Antibody Fv variants against the flagellar basal body rod protein FlgB

The target was FlgB from Neisseriales: MQIGSVGEVVPLALDGLVARQQVIAQNIANLNTPGYTPMRVEFESALQSVAAGAGDGANAVRIKPDLRQAAPTGQAAQAELSHQVSMLADTVLRYQTLIKGVNKQLAIMQLAVSDGRR

The starting Fv, numbered sequentially along each chain, was: VH: EVQLVQSGAEVKKPGESLKISCKGSGYFFSIWPIGWVRQMPGKGLEWMGDINPLFDKITYSEKFKVQVTISADKSISTAYLQWSSLKASDTAMYYCARAMPGLLTNGPSYLEYWGQGTLVTVSS VL: DIVMTQTPLSLSVTPGQPASISCRSSQSLLDSDGDNELHWYLQKPGQSPQLLIYKASNRASGVPDRFSGSGSGTDFTLKISRVEAEDVGVYYCSQSLQYPLTFGQGTKVEIK

The two are predicted to dock like this:
Amino acid sequence: MQIGSVGEVVPLALDGLVARQQVIAQNIANLNTPGYTPMRVEFESALQSVAAGAGDGANAVRIKPDLRQAAPTGQAAQAELSHQVSMLADTVLRYQTLIKGVNKQLAIMQLAVSDGRR
Amino acid sequence: EVQLVQSGAEVKKPGESLKISCKGSGYFFSIWPIGWVRQMPGKGLEWMGDINPLFDKITYSEKFKVQVTISADKSISTAYLQWSSLKASDTAMYYCARAMPGLLTNGPSYLEYWGQGTLVTVSS
Amino acid sequence: DIVMTQTPLSLSVTPGQPASISCRSSQSLLDSDGDNELHWYLQKPGQSPQLLIYKASNRASGVPDRFSGSGSGTDFTLKISRVEAEDVGVYYCSQSLQYPLTFGQGTKVEIK
């Protein structure tokens, strides 16, 4: 990533991480809700584009259906809960690292190479 | 930079309607909650309610629930506080603030960025 | 509603001296994630409130390290290690554990 892009990508990353926290919390709250479709947030590919000067950040934070497993039951529901909680913890950690980090460029690079889905 | 810019001061008479605004910039407006806080002259802070545009969720303090309407227009990144019929006791400073959303969506956490305030004066 | 009680309500401090403000809640502010949903704001004369401390002990961005927060459960403290002229104003504690969000009465800090 280009060093001169920190002022452009940090706000985008913070927005993306906060959106993801809220969407994951919504998924957890509705794990057992009939008809609820889990959602996911994508923004990391846009970080690379904005950092390279190729994008403007419009529509950079995207919220999409997460079709991995809708409406799970039994062991699958327990596994999905564990997965959502793990993603929430990771998202919170990345947010805290970004707002308190000395090297925000490094924190953005770490987000950009990690897919928020895996 | 995150900024919240509120509409200008208002002088009104009892019974008139009023809609004040809070425009957010420097961030993705639609995903951050906006709260409204009242400060009566010489008094402390009172939370009035908030809106989370991501879920279209509005929560009011019971004290203010029938007195004001909170809304937002995401297309212009603007939140609103509205009275249908002002009273002299509505004379106060009104702040908007962007809140950190709480984990597991039980409500917002701290109010990180504040608007400059809108002074509303209601006198006969 | 959770009642927030601040002491003292007014504080006059010699510049360079420490100051301490207490905030007590009518019930525990510890959430299920282990965070205390207790926050501190400063309203300088003629200005909007600004966040100083969030979740009991975390300094907000740009807040000098002479400000520190501590406490858990129902009892919290804001400390200013060396009061400066720019620190005058009204300090508020606030809880966000449950609706409605509530504030303490405020503590007015003045330089003498």

All structures here were computed, so every effect on binding is a prediction and not a measurement.

1. VH W32Y, in CDR-H1, was predicted to bind more weakly than the starting design, which remained the running best. VH Trp32 had donated a hydrogen bond to target Asp15 and rested against target Val18, whereas the tyrosine variant could not be placed reliably. Tyrosine is also an aromatic donor, but its smaller ring may have filled the site less well with the rest of the loop unchanged.

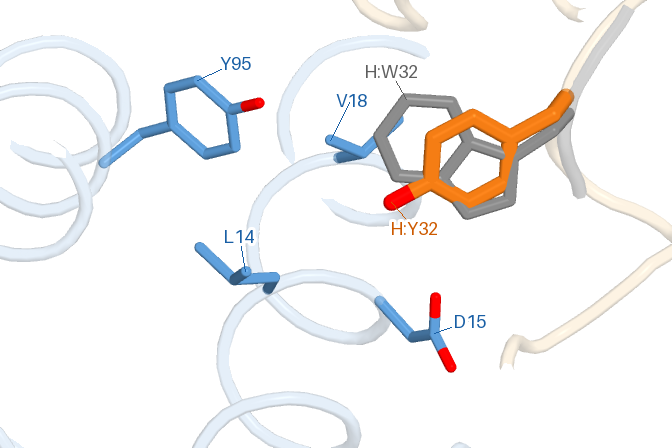
VH W32Y overlaid on the earlier pose, with the old side chain gray, the new one orange, and target Leu14, Asp15, Val18 and Tyr95 blue. These views use one predicted model apiece and draw its polar contacts as dashes; the discussion ignores those that don't recur across predictions.

2. The CDR-H3 swap VH L104M left predicted binding about the same and was not kept. VH Leu104 had packed against target Ile28 and Leu88, while methionine only grazed the latter. The thinner contact did not explain the level result, although it suggested some latitude in the shape of a nonpolar side chain here.

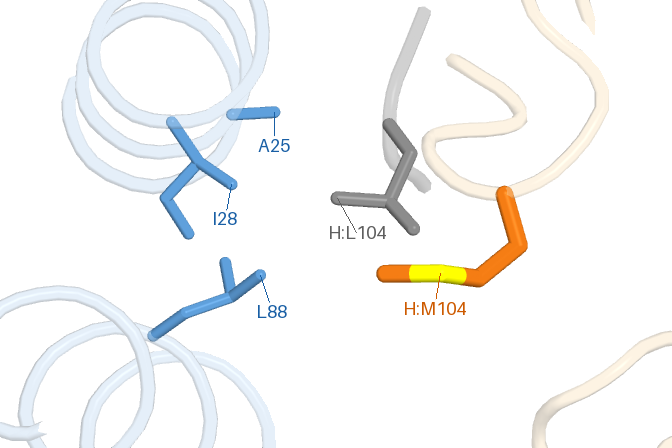
VH L104M beside target Ala25, Ile28 and Leu88.

3. With VH F55Y in CDR-H2, the Fv was predicted to bind far more weakly. The ring of VH Phe55 had lain against target Gln22 and Gln26, and no dependable pose emerged for its replacement. Tyrosine adds only a hydroxyl, which may have lacked room or shed water without finding a hydrogen-bond partner.

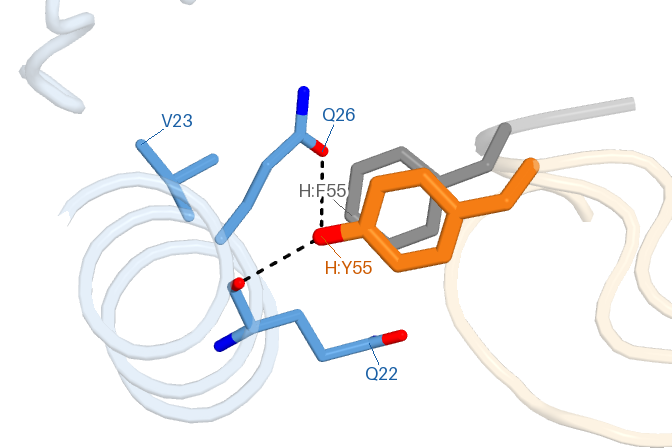
VH F55Y with target Gln22, Val23 and Gln26.

4. VH F28P in CDR-H1 and VH M100L in CDR-H3, made together, gave much weaker predicted binding. VH Phe28 had touched target Asp15 and Val61, with a backbone hydrogen bond to the aspartate, and VH Met100 had leaned on target Val18 and Tyr95. The variant's position on FlgB was uncertain. Proline has no backbone NH to donate and leucine branches where methionine is slender, so either swap could have been responsible.

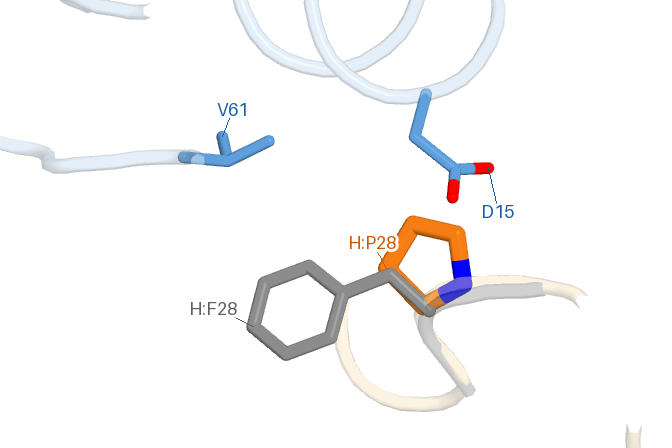
VH F28P superimposed on the earlier pose, near target Asp15 and Val61.

5. The variant carrying VH L104R was predicted to bind far more weakly. Leucine's contacts with target Ile28 and Leu88 gave way to a model with no trustworthy interface. Since methionine had been tolerated, the likely difficulty was bringing a long, charged side chain against two hydrocarbon residues.

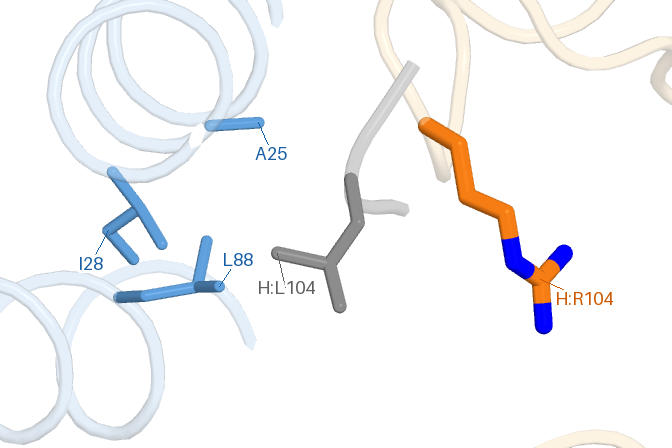
VH L104R set onto the earlier pose, with target Ala25, Ile28 and Leu88.

6. Predicted binding became much weaker with VH Y27L in CDR-H1. VH Tyr27 had only brushed target Asp15, yet the leucine variant found no convincing placement. So slight a contact could not account for the loss. The aromatic ring may instead have supported the shape of the loop.

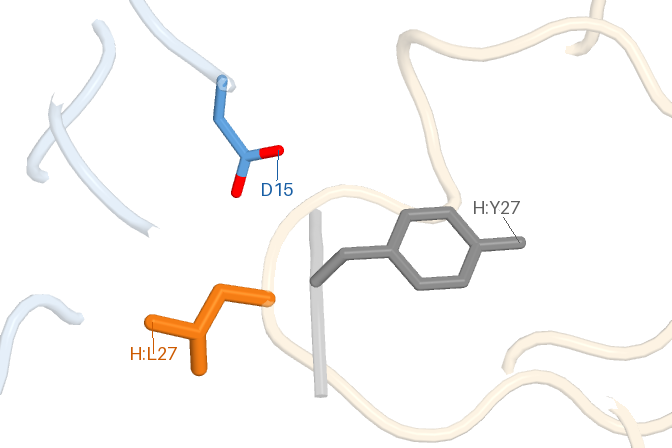
VH Y27L overlaid on the earlier pose, next to target Asp15.

7. This step paired VH F28L in CDR-H1 with VL Y99G in CDR-L3, and the result was predicted to bind far more weakly. VH Phe28 had engaged target Asp15 and Val61, while VL Tyr99 had made no lasting contact with FlgB. The new contacts could not be assigned with confidence. Leucine may have covered the target less well, or glycine may have loosened the antibody's own packing, but the two effects were not separated.

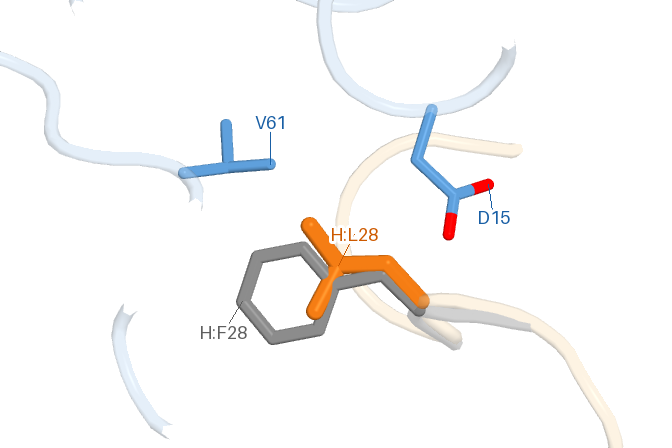
VH F28L placed on the earlier pose, alongside target Asp15 and Val61.

8. VH I31P, in CDR-H1, was predicted to bind much more weakly. VH Ile31 had sat against target Asp15 and Ala19 while its backbone formed a hydrogen bond with target Gln22. The proline variant yielded no reliable complex, perhaps because the ring forced the backbone out of the shape those contacts required.

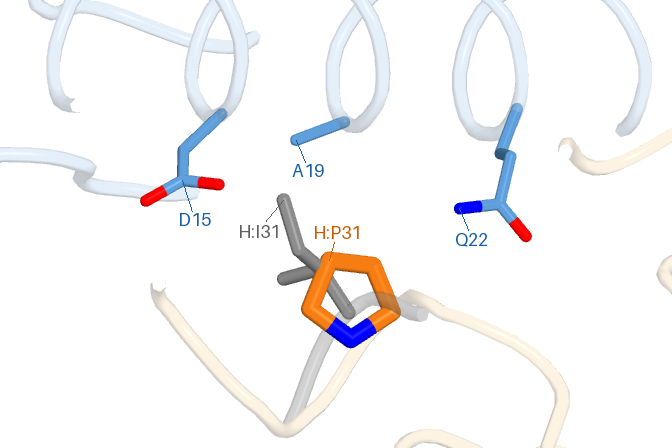
VH I31P superimposed on the earlier pose, with target Asp15, Ala19 and Gln22.

9. At the same position, VH I31L led to far weaker predicted binding. Isoleucine's contacts with target Asp15, Ala19 and Gln22 had no clear counterpart, as the variant's pose was unresolved. The two side chains are isomers, which pointed to shape: moving the branch one carbon outward may have crowded the target or altered the loop.

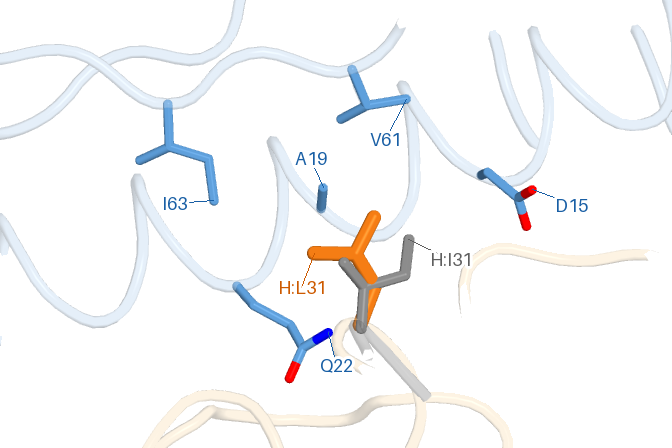
VH I31L set onto the earlier pose, among target Asp15, Ala19, Gln22, Val61 and Ile63.

10. An Fv bearing VH W32P was predicted to bind far more weakly, leaving the starting design as the running best. No credible arrangement replaced the tryptophan's hydrogen bond to target Asp15 and its packing against target Val18. Proline offers neither a donor nor an aromatic face, which plausibly made it more costly than tyrosine.

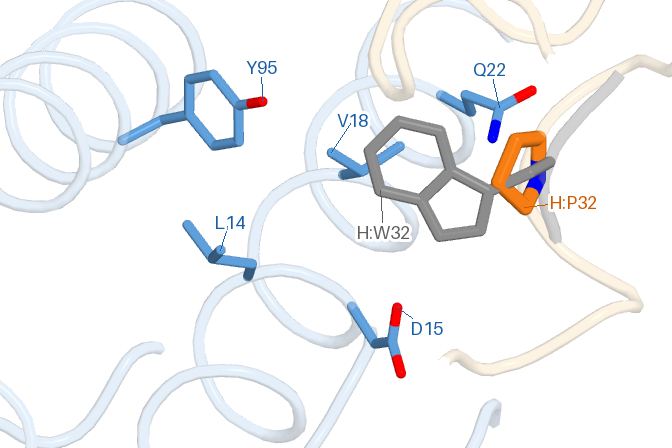
VH W32P overlaid on the earlier pose, with target Leu14, Asp15, Val18, Gln22 and Tyr95.

11. Combining VH I31V and VH W32Y gave a variant predicted to bind more tightly, and it became the running best. VH Val31 kept isoleucine's contacts with target Asp15, Ala19 and Gln22 and also reached target Val18. VH Tyr32 preserved tryptophan's hydrogen bond to target Asp15 and contact with target Val18, and now packed against the aspartate too. Because W32Y alone had been unfavorable in step 1, valine made the difference when tyrosine was present. Its smaller, still beta-branched side chain may have let the loop settle closer to the helix. I31V was not tested alone, so whether it needed the tyrosine remained open.

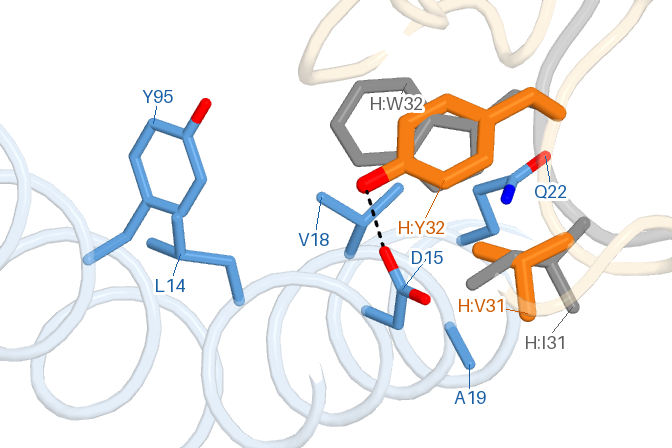
VH I31V and W32Y with target Leu14, Asp15, Val18, Ala19, Gln22 and Tyr95.

12. When VH F28T in CDR-H1 and VH N106L in CDR-H3 were added to the new running best, the Fv was predicted to bind far more weakly. VH Phe28 had still met target Asp15 and Val61, and VH Asn106 had packed against target Gln22 and hydrogen-bonded to its backbone. The variant had no well-defined pose, and this step alone could not divide the loss between the swaps.

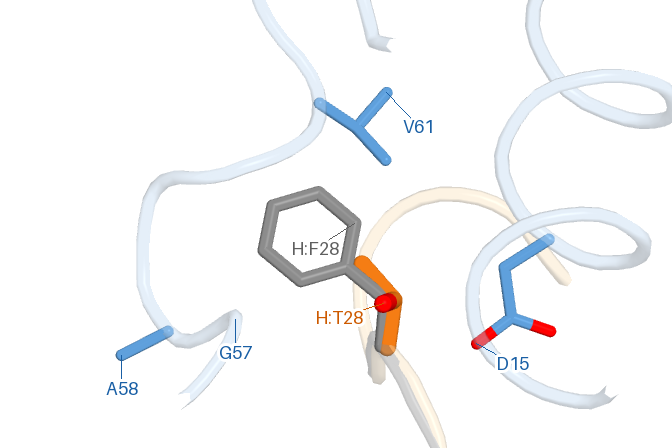
VH F28T placed on the earlier pose, near target Asp15, Gly57, Ala58 and Val61.

13. VH N106L by itself was predicted to bind far more weakly than the running best. Again the complex could not be modeled with confidence. Leucine resembles asparagine in size, but its side chain cannot hydrogen-bond to the backbone of target Gln22, a likely reason for the loss. This swap sufficed to produce an outcome like that of step 12, leaving the effect of F28T unknown.

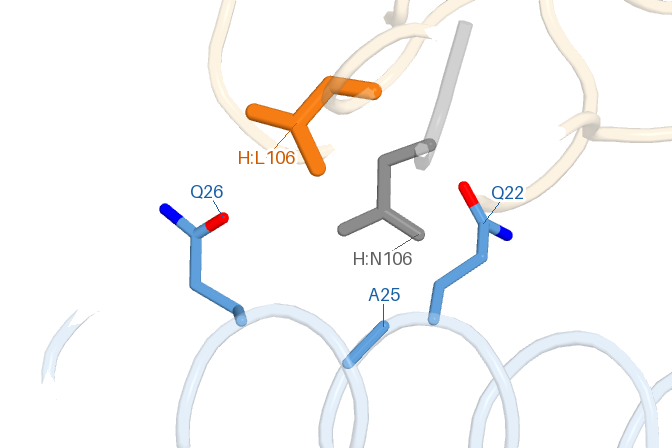
VH N106L superimposed on the earlier pose, beside target Gln22, Ala25 and Gln26.

14. With VH F28H in CDR-H1, the Fv was predicted to bind more tightly, and the swap was kept. VH His28 retained phenylalanine's backbone hydrogen bond to target Asp15 and its packing against target Asp15 and Val61. It added hydrogen bonds to that aspartate and to the backbone of target Gly57. Elsewhere, VH Leu104 gained packing against target Leu88 relative to the running best. Imidazole probably suited this partly polar site by supplying hydrogen-bonding nitrogens while remaining a flat ring.

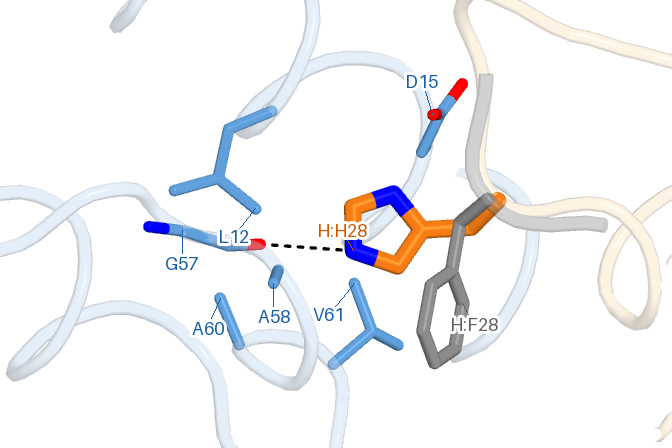
VH F28H with target Leu12, Asp15, Gly57, Ala58, Ala60 and Val61.

The best design overall carried VH F28H, I31V and W32Y. It was predicted to bind far more tightly than the starting Fv, with moderate confidence in its modeled interface.

Its sequence was: VH: EVQLVQSGAEVKKPGESLKISCKGSGYHFSVYPIGWVRQMPGKGLEWMGDINPLFDKITYSEKFKVQVTISADKSISTAYLQWSSLKASDTAMYYCARAMPGLLTNGPSYLEYWGQGTLVTVSS VL: DIVMTQTPLSLSVTPGQPASISCRSSQSLLDSDGDNELHWYLQKPGQSPQLLIYKASNRASGVPDRFSGSGSGTDFTLKISRVEAEDVGVYYCSQSLQYPLTFGQGTKVEIK

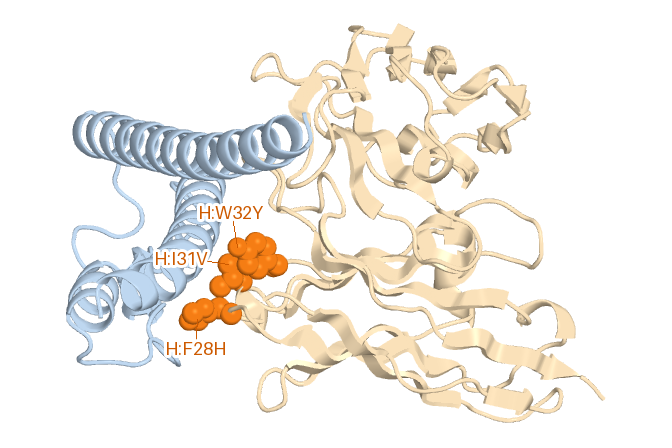
The whole final complex, with FlgB pale blue, the Fv pale orange, and the side chains from VH F28H, I31V and W32Y as orange spheres.

The predictions favored an interface carried by VH and centered on the target helix bearing Asp15, Val18 and Gln22. In CDR-H1, they preferred a hydrogen-bonding ring at VH 28 and a small beta-branched residue at VH 31 paired with an aromatic donor at VH 32. Around target Gln22, they favored phenylalanine over tyrosine at VH 55 and an amide able to reach the target backbone at VH 106. Near target Leu88, VH 104 accepted either nonpolar side chain, leucine or methionine. VH Asn52, Leu54, Met100, Pro101 and Leu103 also made contacts but were not varied individually. The predictions argued against proline at VH 31 or 32, leucine at VH 27, 31 or 106, arginine at VH 104, and tyrosine at VH 32 while isoleucine remained beside it.